The target was a TIGR04076 family protein from Archaea, or possibly one domain of it.

Target sequence: MYKLILEVTQVPKKCAAGYKIGDKIVIEDPKIMLNESTNVCLYALSSLMPYLTPLSRELMKDDWMSNVTELSCQDPSDAVRFRVTRVKSTP

Starting binder sequence: GKSFEERVKENPRDFLLFMHYFLNFKGGSLEEKEKAAKAAKKVGVDLSFDEKTEIVTLEIDGKTFEGTTTEASNKMFNDYKELFSKFVRVN

Computed backbone of the complex, before any changes:
């Protein structure tokens, strides 16, 4: 299993959730680690959800998801972008 | 009719829902596979699963992407790389 660290690298001109560059959302599927995370925007979460569980699992090297470095929120205005870091969890 | 790219641009929420069910498709029940196929159809993707061979087929705008879930996913991602870059980025 992998711990996911999503770090904000881009914010829109007006961000309702108040994200700032460097803010983090940390996921240990199926949990969002609140003590390691900033506020989680509902709309950002809905955009990220397809990828979070697959990215938390072991991926074959030939799976395109093993090379993912960034996820974007699809907002009608500008997108919030997150750098994705996968940290392998030892049993 | 509208291209896959146009459908995704017009309704990115439908695309995200399709990706959610498709990327979490592996090992799913018949009900989960039916939900994935319905979500795919909304964005112009014909998704099918052969129960005997476990081959996944995606048909998009006259193109066919076929194989294991990973193989079909890779083929679709590579053919639509620019479109996917709006949601995810890879190295």
């Amino acid at each position: 299993m992998y711990k996911l660290i999503l770090e904000v690298t881009q914010v829109p001109k007006k961000c309702a959730a108040g994200y700032k560059i460097g803010d983090k959302i940390v996921i240990e599927d199926p949990k969002i680690m609140l003590n390691e995370s900033t506020n989680v925007c509902l709309y950002a979460l809905s955009s990220l959800m397809p990828y979070l569980t697959p990215l938390s699992r072991e991926l074959m090297k030939d799976d395109w998801m093993s090379n993912v470095t960034e996820l974007s929120c699809q907002d009608p205005s500008d997108a919030v972008r997150f750098r994705v870091t996968r940290v392998k969890s030892t049993p | 009719g509208k291209s896959f790219e146009e459908r995704v641009k017009e309704n990115p929420r439908d695309f995200l829902l399709f990706m959610h069910y498709f990327l979490n498709f592996k090992g799913g029940s018949l009900e989960e596979k039916e939900k994935a196929a319905k979500a795919a159809k909304k964005v112009g993707v014909d998704l099918s699963f052969d129960e005997k061979t476990e081959i996944v087929t995606l048909e998009i705008d006259g193109k066919t992407f076929e194989g294991t879930t990973t193989e079909a996913s890779n083929k679709m991602f590579n053919d639509y790389k620019e479109l996917f870059s709006k949601f995810v980025r890879v190295n």

All structures and outcomes described here are unverified predictions from a structural model, not measurements.

The first design carried L16Q/R89Y. In the starting binder, which served as the parent, Leu16 lay against target Ser47 and Pro50, while Arg89 paired its backbone with target Thr69 and Glu70 and formed a salt bridge to Glu70. Predicted affinity fell. Gln16 hydrogen-bonded to target Tyr51 and the Ser47 backbone, and Tyr89 kept the backbone pairing. These bonds probably did not repay the loss of nonpolar packing and a charge pair.

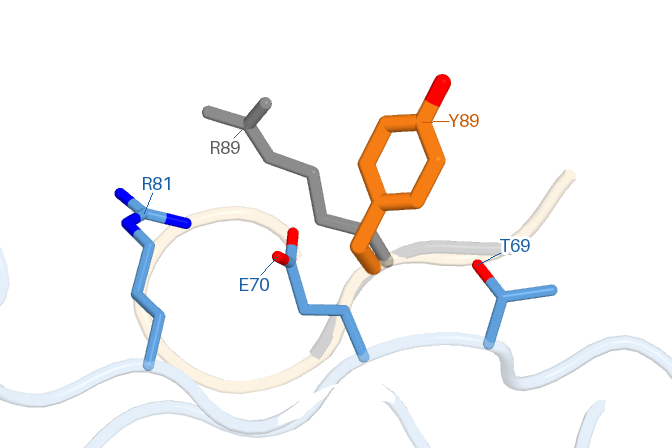
R89Y beside target Thr69, Glu70 and Arg81, with the old side chain gray, the new one orange and the target's residues blue. Only one of the repeated predictions is pictured each time, with dashes for its possible hydrogen bonds; the description keeps to bonds found in a majority of the models.

The next design combined T68S/N74R/V88I. Binder Thr68 had no steady contact, Asn74 hydrogen-bonded to the backbone of target Asp62 and Trp64, and Val88 nestled against target Tyr51, Trp64 and Leu71. After these mutations, predicted affinity was much lower, and the binder could not be placed reliably. Arginine may have been too long for the backbone bonds, or isoleucine too large for the valine's site.

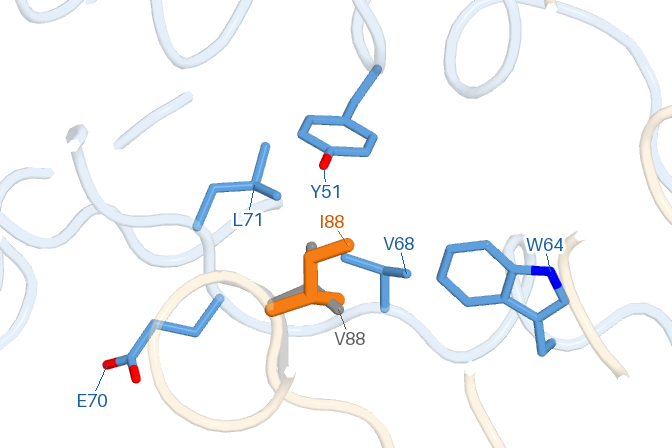
V88I among target Tyr51, Trp64, Val68, Glu70 and Leu71.

S73G/K86L altered a binder serine that hydrogen-bonded to target Trp64 and a lysine that grazed target Ser72. The modelled interface was better than the parent's, and this design became the new parent. Gly73 and Leu86 made only light contact, but binder Met19 now reached target Trp64 and binder Pro12 reached target Gln74. The gain may have come from neighbouring residues settling closer, though neither mutation could be credited alone.

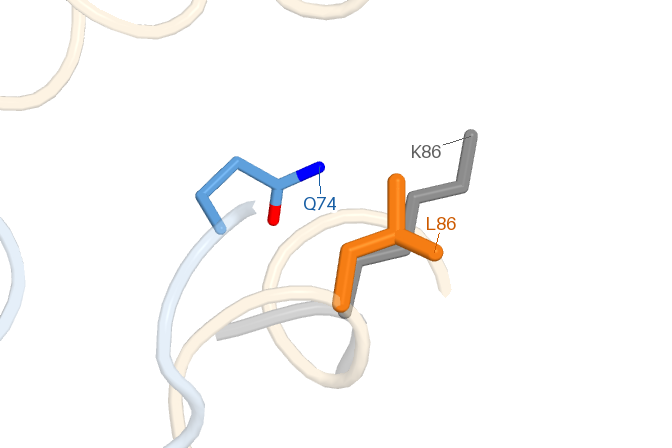
K86L near target Gln74.

L16Y/N74Q/N91Q changed the leucine on target Ser47 and Pro50, the asparagine bonded to target Asp62 and Trp64, and the binder's terminal Asn91, which paired with the backbone of target Asn67 and rested on Thr69. The complex was predicted to be far less stable, and no dependable arrangement emerged. Glutamine's extra methylene could have displaced the amide at position 74, and tyrosine could have crowded position 16.

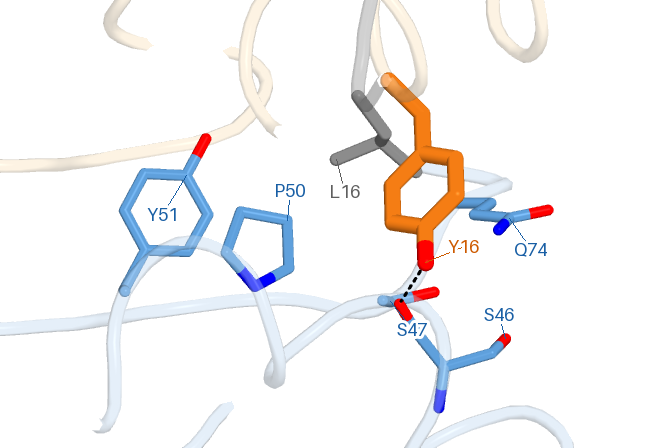
L16Y beside target Ser47, Pro50, Tyr51 and Gln74.

In S85Y/V88Y/N91S, the affected binder residues were Ser85, which skimmed target Arg81; Val88, set among target Tyr51, Trp64, Val68 and Leu71; and Asn91, beside target Asn67 and Thr69. The variant was expected to bind far less avidly than the parent, and its position on the target was unresolved. As with isoleucine earlier, a larger side chain at position 88 may not have fitted the hydrophobic cluster.

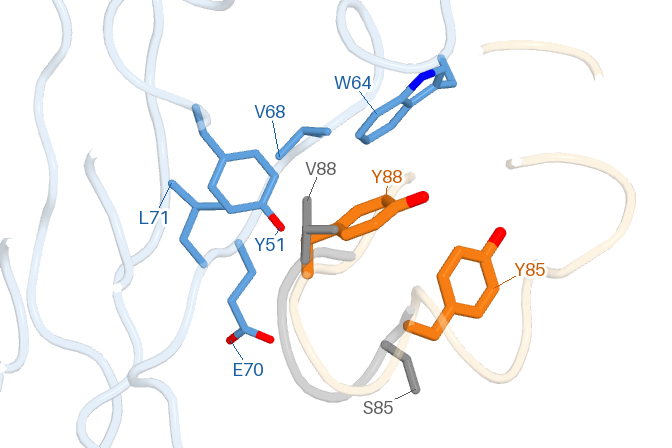
V88Y and S85Y, shown with target Tyr51, Trp64, Val68 and Leu71.

R13Y/N91P replaced Arg13, which only brushed target Tyr43, and Asn91, the backbone partner of target Asn67. Computed affinity dropped relative to the parent. Tyr13 gained packing and a hydrogen bond with target Gln74. Pro91 still touched target Asn67 and Thr69 but lost the backbone bond. Proline has no amide hydrogen to donate, and this loss plausibly outweighed the new contact.

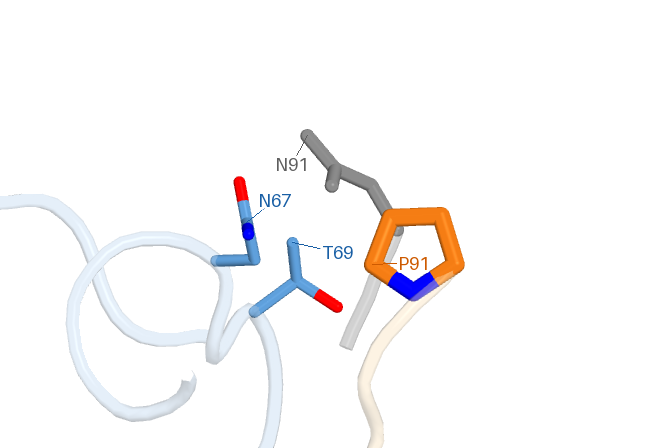
N91P beside target Asn67 and Thr69.

L16F/N91Q returned to the binder's contacts with target Ser47 and Pro50 and with target Asn67 and Thr69. After these mutations, predicted affinity was lower. Phe16 lay against target Ser47 and Gln74 but left Pro50, while Gln91 kept its backbone bond but left Thr69. The contacts gained by binder Pro12 and Met19 also disappeared, suggesting that the aromatic ring disturbed the seating of the helix.

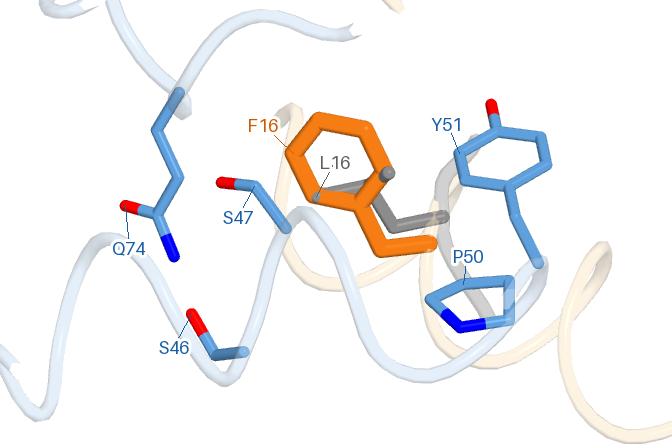
L16F beside target Ser47, Pro50, Tyr51 and Gln74.

F87Y/V90I enlarged two binder residues: Phe87, which paired with the backbone of target Ser72 and leaned on Gln74, and Val90, which sat against target Asn67 and Val68. The modelled interface was much worse than the parent's, with no trustworthy binding mode. The added hydroxyl and methyl groups were small, so this closely paired segment may have had little room for at least one of them.

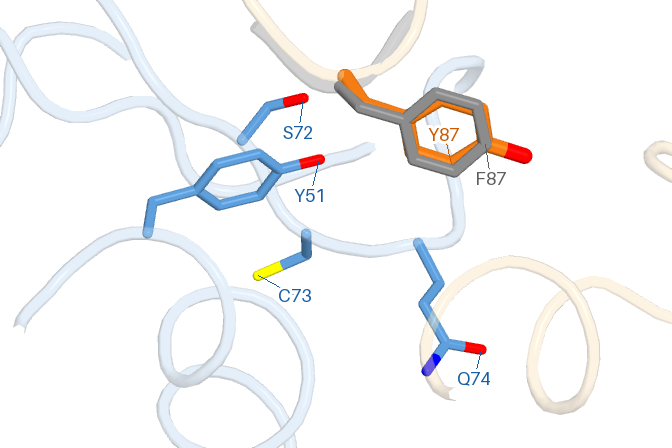
F87Y near target Tyr51, Ser72, Cys73 and Gln74.

T70K/N74S acted on binder Thr70, which rested on target Asp63, and on Asn74, bonded to the backbone of target Asp62 and Trp64. The complex was predicted to be much less stable, and the model found no convincing placement. Although lysine might have complemented the aspartates, serine was probably too short to reproduce the asparagine's bonds. Both longer and shorter replacements at position 74 had now accompanied large losses.

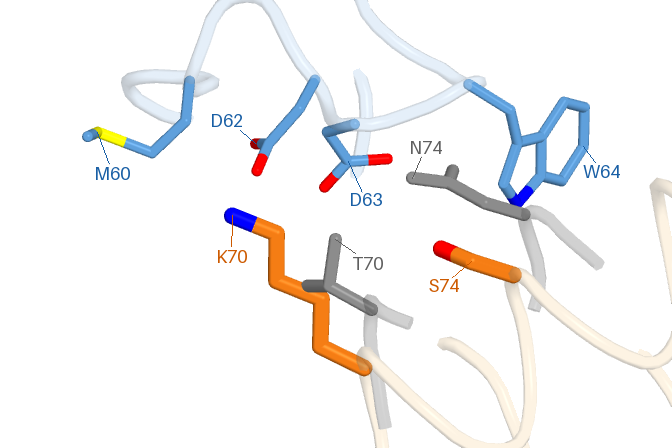
N74S and T70K beside target Met60, Asp62, Asp63 and Trp64.

L16R/T70S/L86F changed the binder residues touching target Ser47 and Pro50, target Asp63 and, lightly, target Ser72 and Gln74. This variant was expected to bind far less avidly than the parent and could not be positioned with confidence. A long, charged arginine seemed ill suited to the nonpolar face of the target's proline, although the other mutations may have contributed.

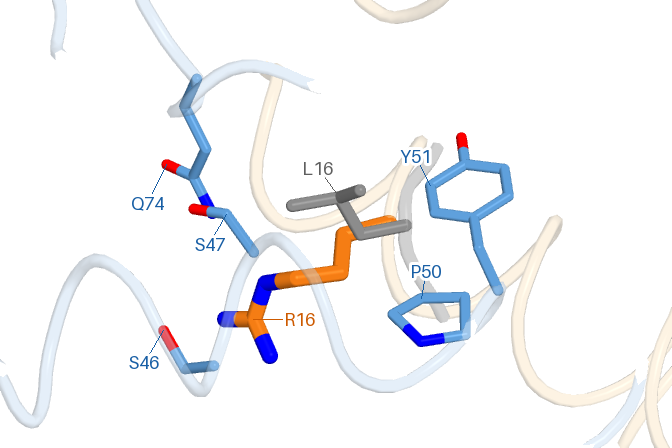
L16R beside target Ser47, Pro50, Tyr51 and Gln74.

K26A/L86E replaced binder Lys26, a loop residue without steady target contact, and Leu86, at the fringe of target Ser72 and Gln74. Predicted affinity fell sharply. Ala26 made no steady contact either, and Glu86 gained a backbone hydrogen bond to target Ser72, so the contacts did not explain the loss. One possibility was the shift toward negative charge, since the target site already carried several acidic residues.

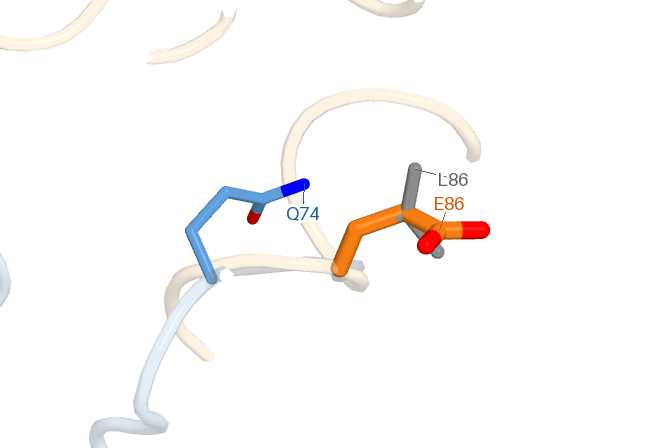
L86E near target Gln74.

L16T/S85W exchanged the leucine on target Ser47 and Pro50 and the serine that skimmed target Arg81. Computed affinity was lower than the parent's. Thr16 touched target Pro50 and Gln74 but no longer Ser47, Trp85 added little contact despite its size, and binder Arg89 lost a hydrogen bond to target Thr69. Threonine probably covered the patch less well than leucine.

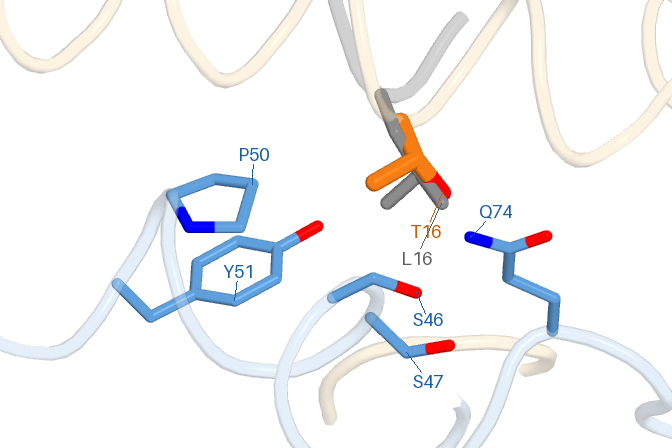
L16T beside target Ser47, Pro50, Tyr51 and Gln74.

L16F/F84M/R89N involved the same leucine, together with binder Phe84, in light contact with target Trp64, and Arg89, the salt-bridge partner of target Glu70. The modelled interface was worse than the parent's. Phe16 again left target Pro50, Met84 remained peripheral, and binder Val88 lost contact with target Tyr51. Asn89 kept the backbone pairing and hydrogen-bonded to Glu70, but a neutral amide was probably a poor substitute for the charge.

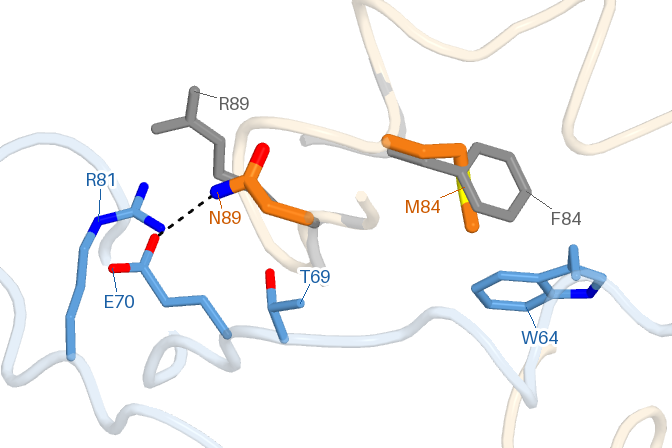
R89N and F84M with target Trp64, Thr69, Glu70 and Arg81.

H20L/R89L substituted leucines for binder His20, which lay on target Pro50, and Arg89, which paired with target Glu70 but also approached the like charge of target Arg81. The complex was predicted to be less stable. Leu20 touched both Met49 and Pro50 of the target, and Leu89 kept the backbone bonds, while binder Val88 lost target Val68. The salt bridge appeared to be worth more than relief from the nearby positive charge.

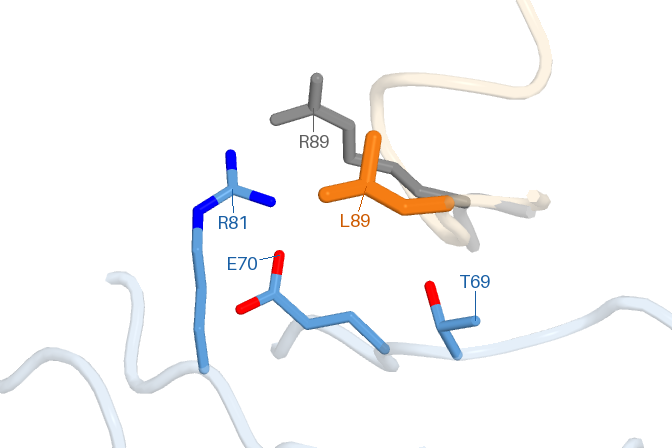
R89L beside target Thr69, Glu70 and Arg81.

R7N/F77H changed binder Arg7, which had no steady contact, and Phe77, which packed against target Trp64. The variant was expected to bind more avidly and became the parent. His77 preserved the tryptophan contact, and binder Asn74 now packed there too, although binder Pro12 left target Gln74 and binder Arg89 lost a bond to target Thr69. The smaller ring may have let the helix settle closer, but an indirect effect of Asn7 could not be excluded.

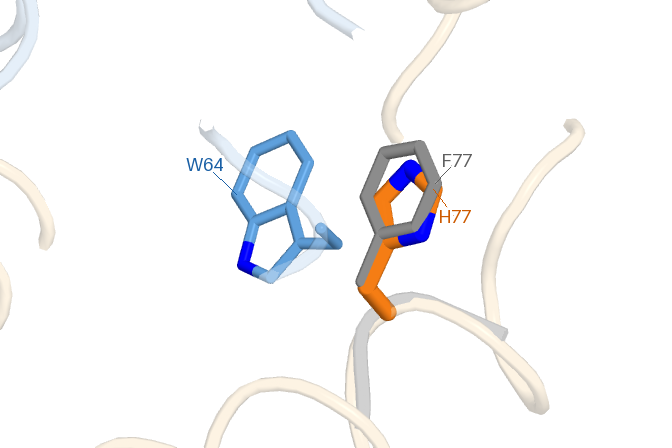
F77H against target Trp64.

L16Y/K81Q was built on this parent, in which Leu16 touched target Ser47, Pro50 and Gln74, and binder Lys81 had no steady contact. Predicted affinity dropped steeply. Gln81 stayed clear of the target, and Tyr16 kept Ser47 and Gln74 but left Pro50, as phenylalanine had. Binder Phe87 gained a hydrogen bond to target Ser72, yet this apparently did not offset the poorer fit at position 16.

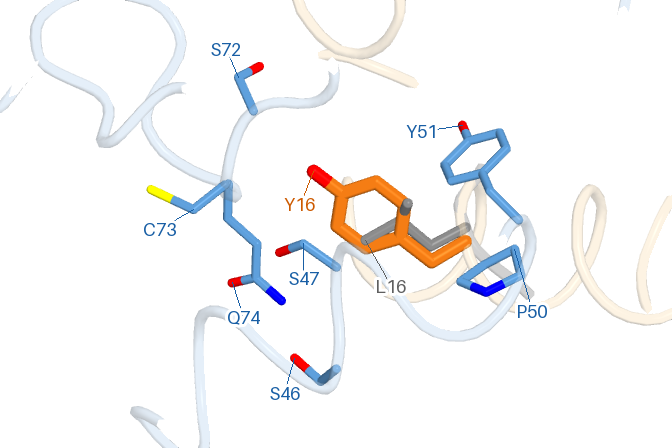
L16Y beside target Ser47, Pro50, Tyr51, Ser72 and Gln74.

L17K/F25Y/F65Y altered binder residues in a helix, a loop and a strand, none in steady contact with the target. After these mutations, predicted affinity was higher, and the design became the parent. The new residues made no steady contacts either, leaving the gain unexplained at the interface. More polar side chains may have suited the binder's own fold at these positions.

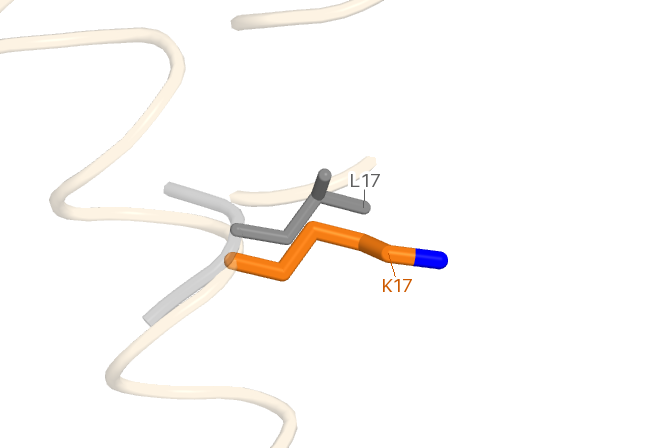
L17K, with no target residue close enough to be drawn.

R13I/F84V replaced binder Arg13, which grazed target Gln74, and Phe84, which by now packed against target Trp64. The modelled interface was worse than the parent's. Ile13 had no steady contact, and Val84 still reached the tryptophan but probably covered less of it than the aromatic ring had.

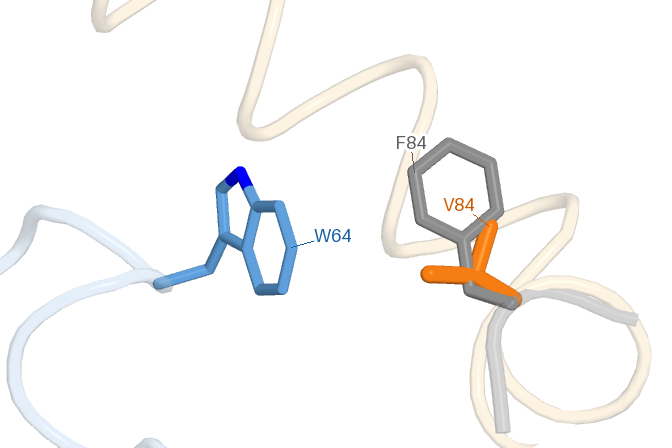
F84V against target Trp64.

The best design was therefore the L17K/F25Y/F65Y variant, which also inherited S73G/K86L and R7N/F77H. It was predicted to bind far better than the starting binder, with a confidently modelled interface.

Final binder sequence: GKSFEENVKENPRDFLKFMHYFLNYKGGSLEEKEKAAKAAKKVGVDLSFDEKTEIVTLEIDGKTYEGTTTEAGNKMHNDYKELFSLFVRVN

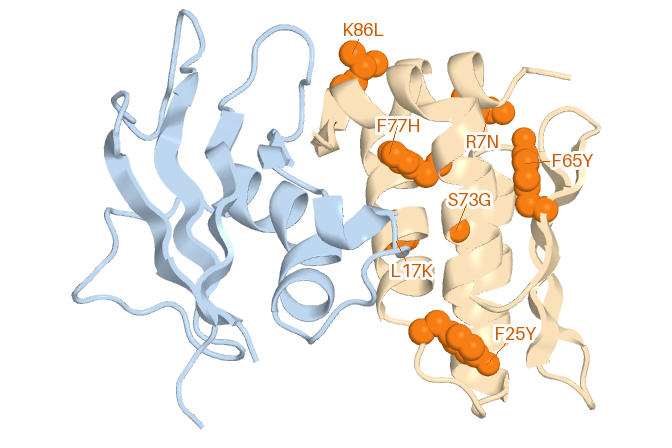
The final complex, with the target pale blue, the binder pale orange and the side chains that differ from the start as orange spheres.

The predictions favored a binder that covered the target's helical patch at Ser47, Pro50, Tyr51 and Pro54 with Leu16, His20, Leu23 and Asn24. Position 16 appeared to need a medium-sized aliphatic side chain, since every design with an aromatic, polar or charged replacement fared worse. Around target Trp64, the preferred arrangement had rings at binder positions 77 and 84, with histidine at 77 and glycine nearby at 73. Binder Asn74 supplied an amide of suitable reach for the backbone of target Asp62 and Trp64, and Thr70 met target Asp63.

The predictions also favored backbone pairing between binder residues 87 to 91 and the target segment from Asn67 to Ser72, with compact valines at 88 and 90, phenylalanine at 87, and a positive side chain at 89 for target Glu70. They weighed against added bulk at 87, 88 and 90, glutamate at 86, proline at 91, and trading nonpolar packing or the salt bridge for extra hydrogen bonds. Because mutations were always tested in combination, each of these preferences remained an inference.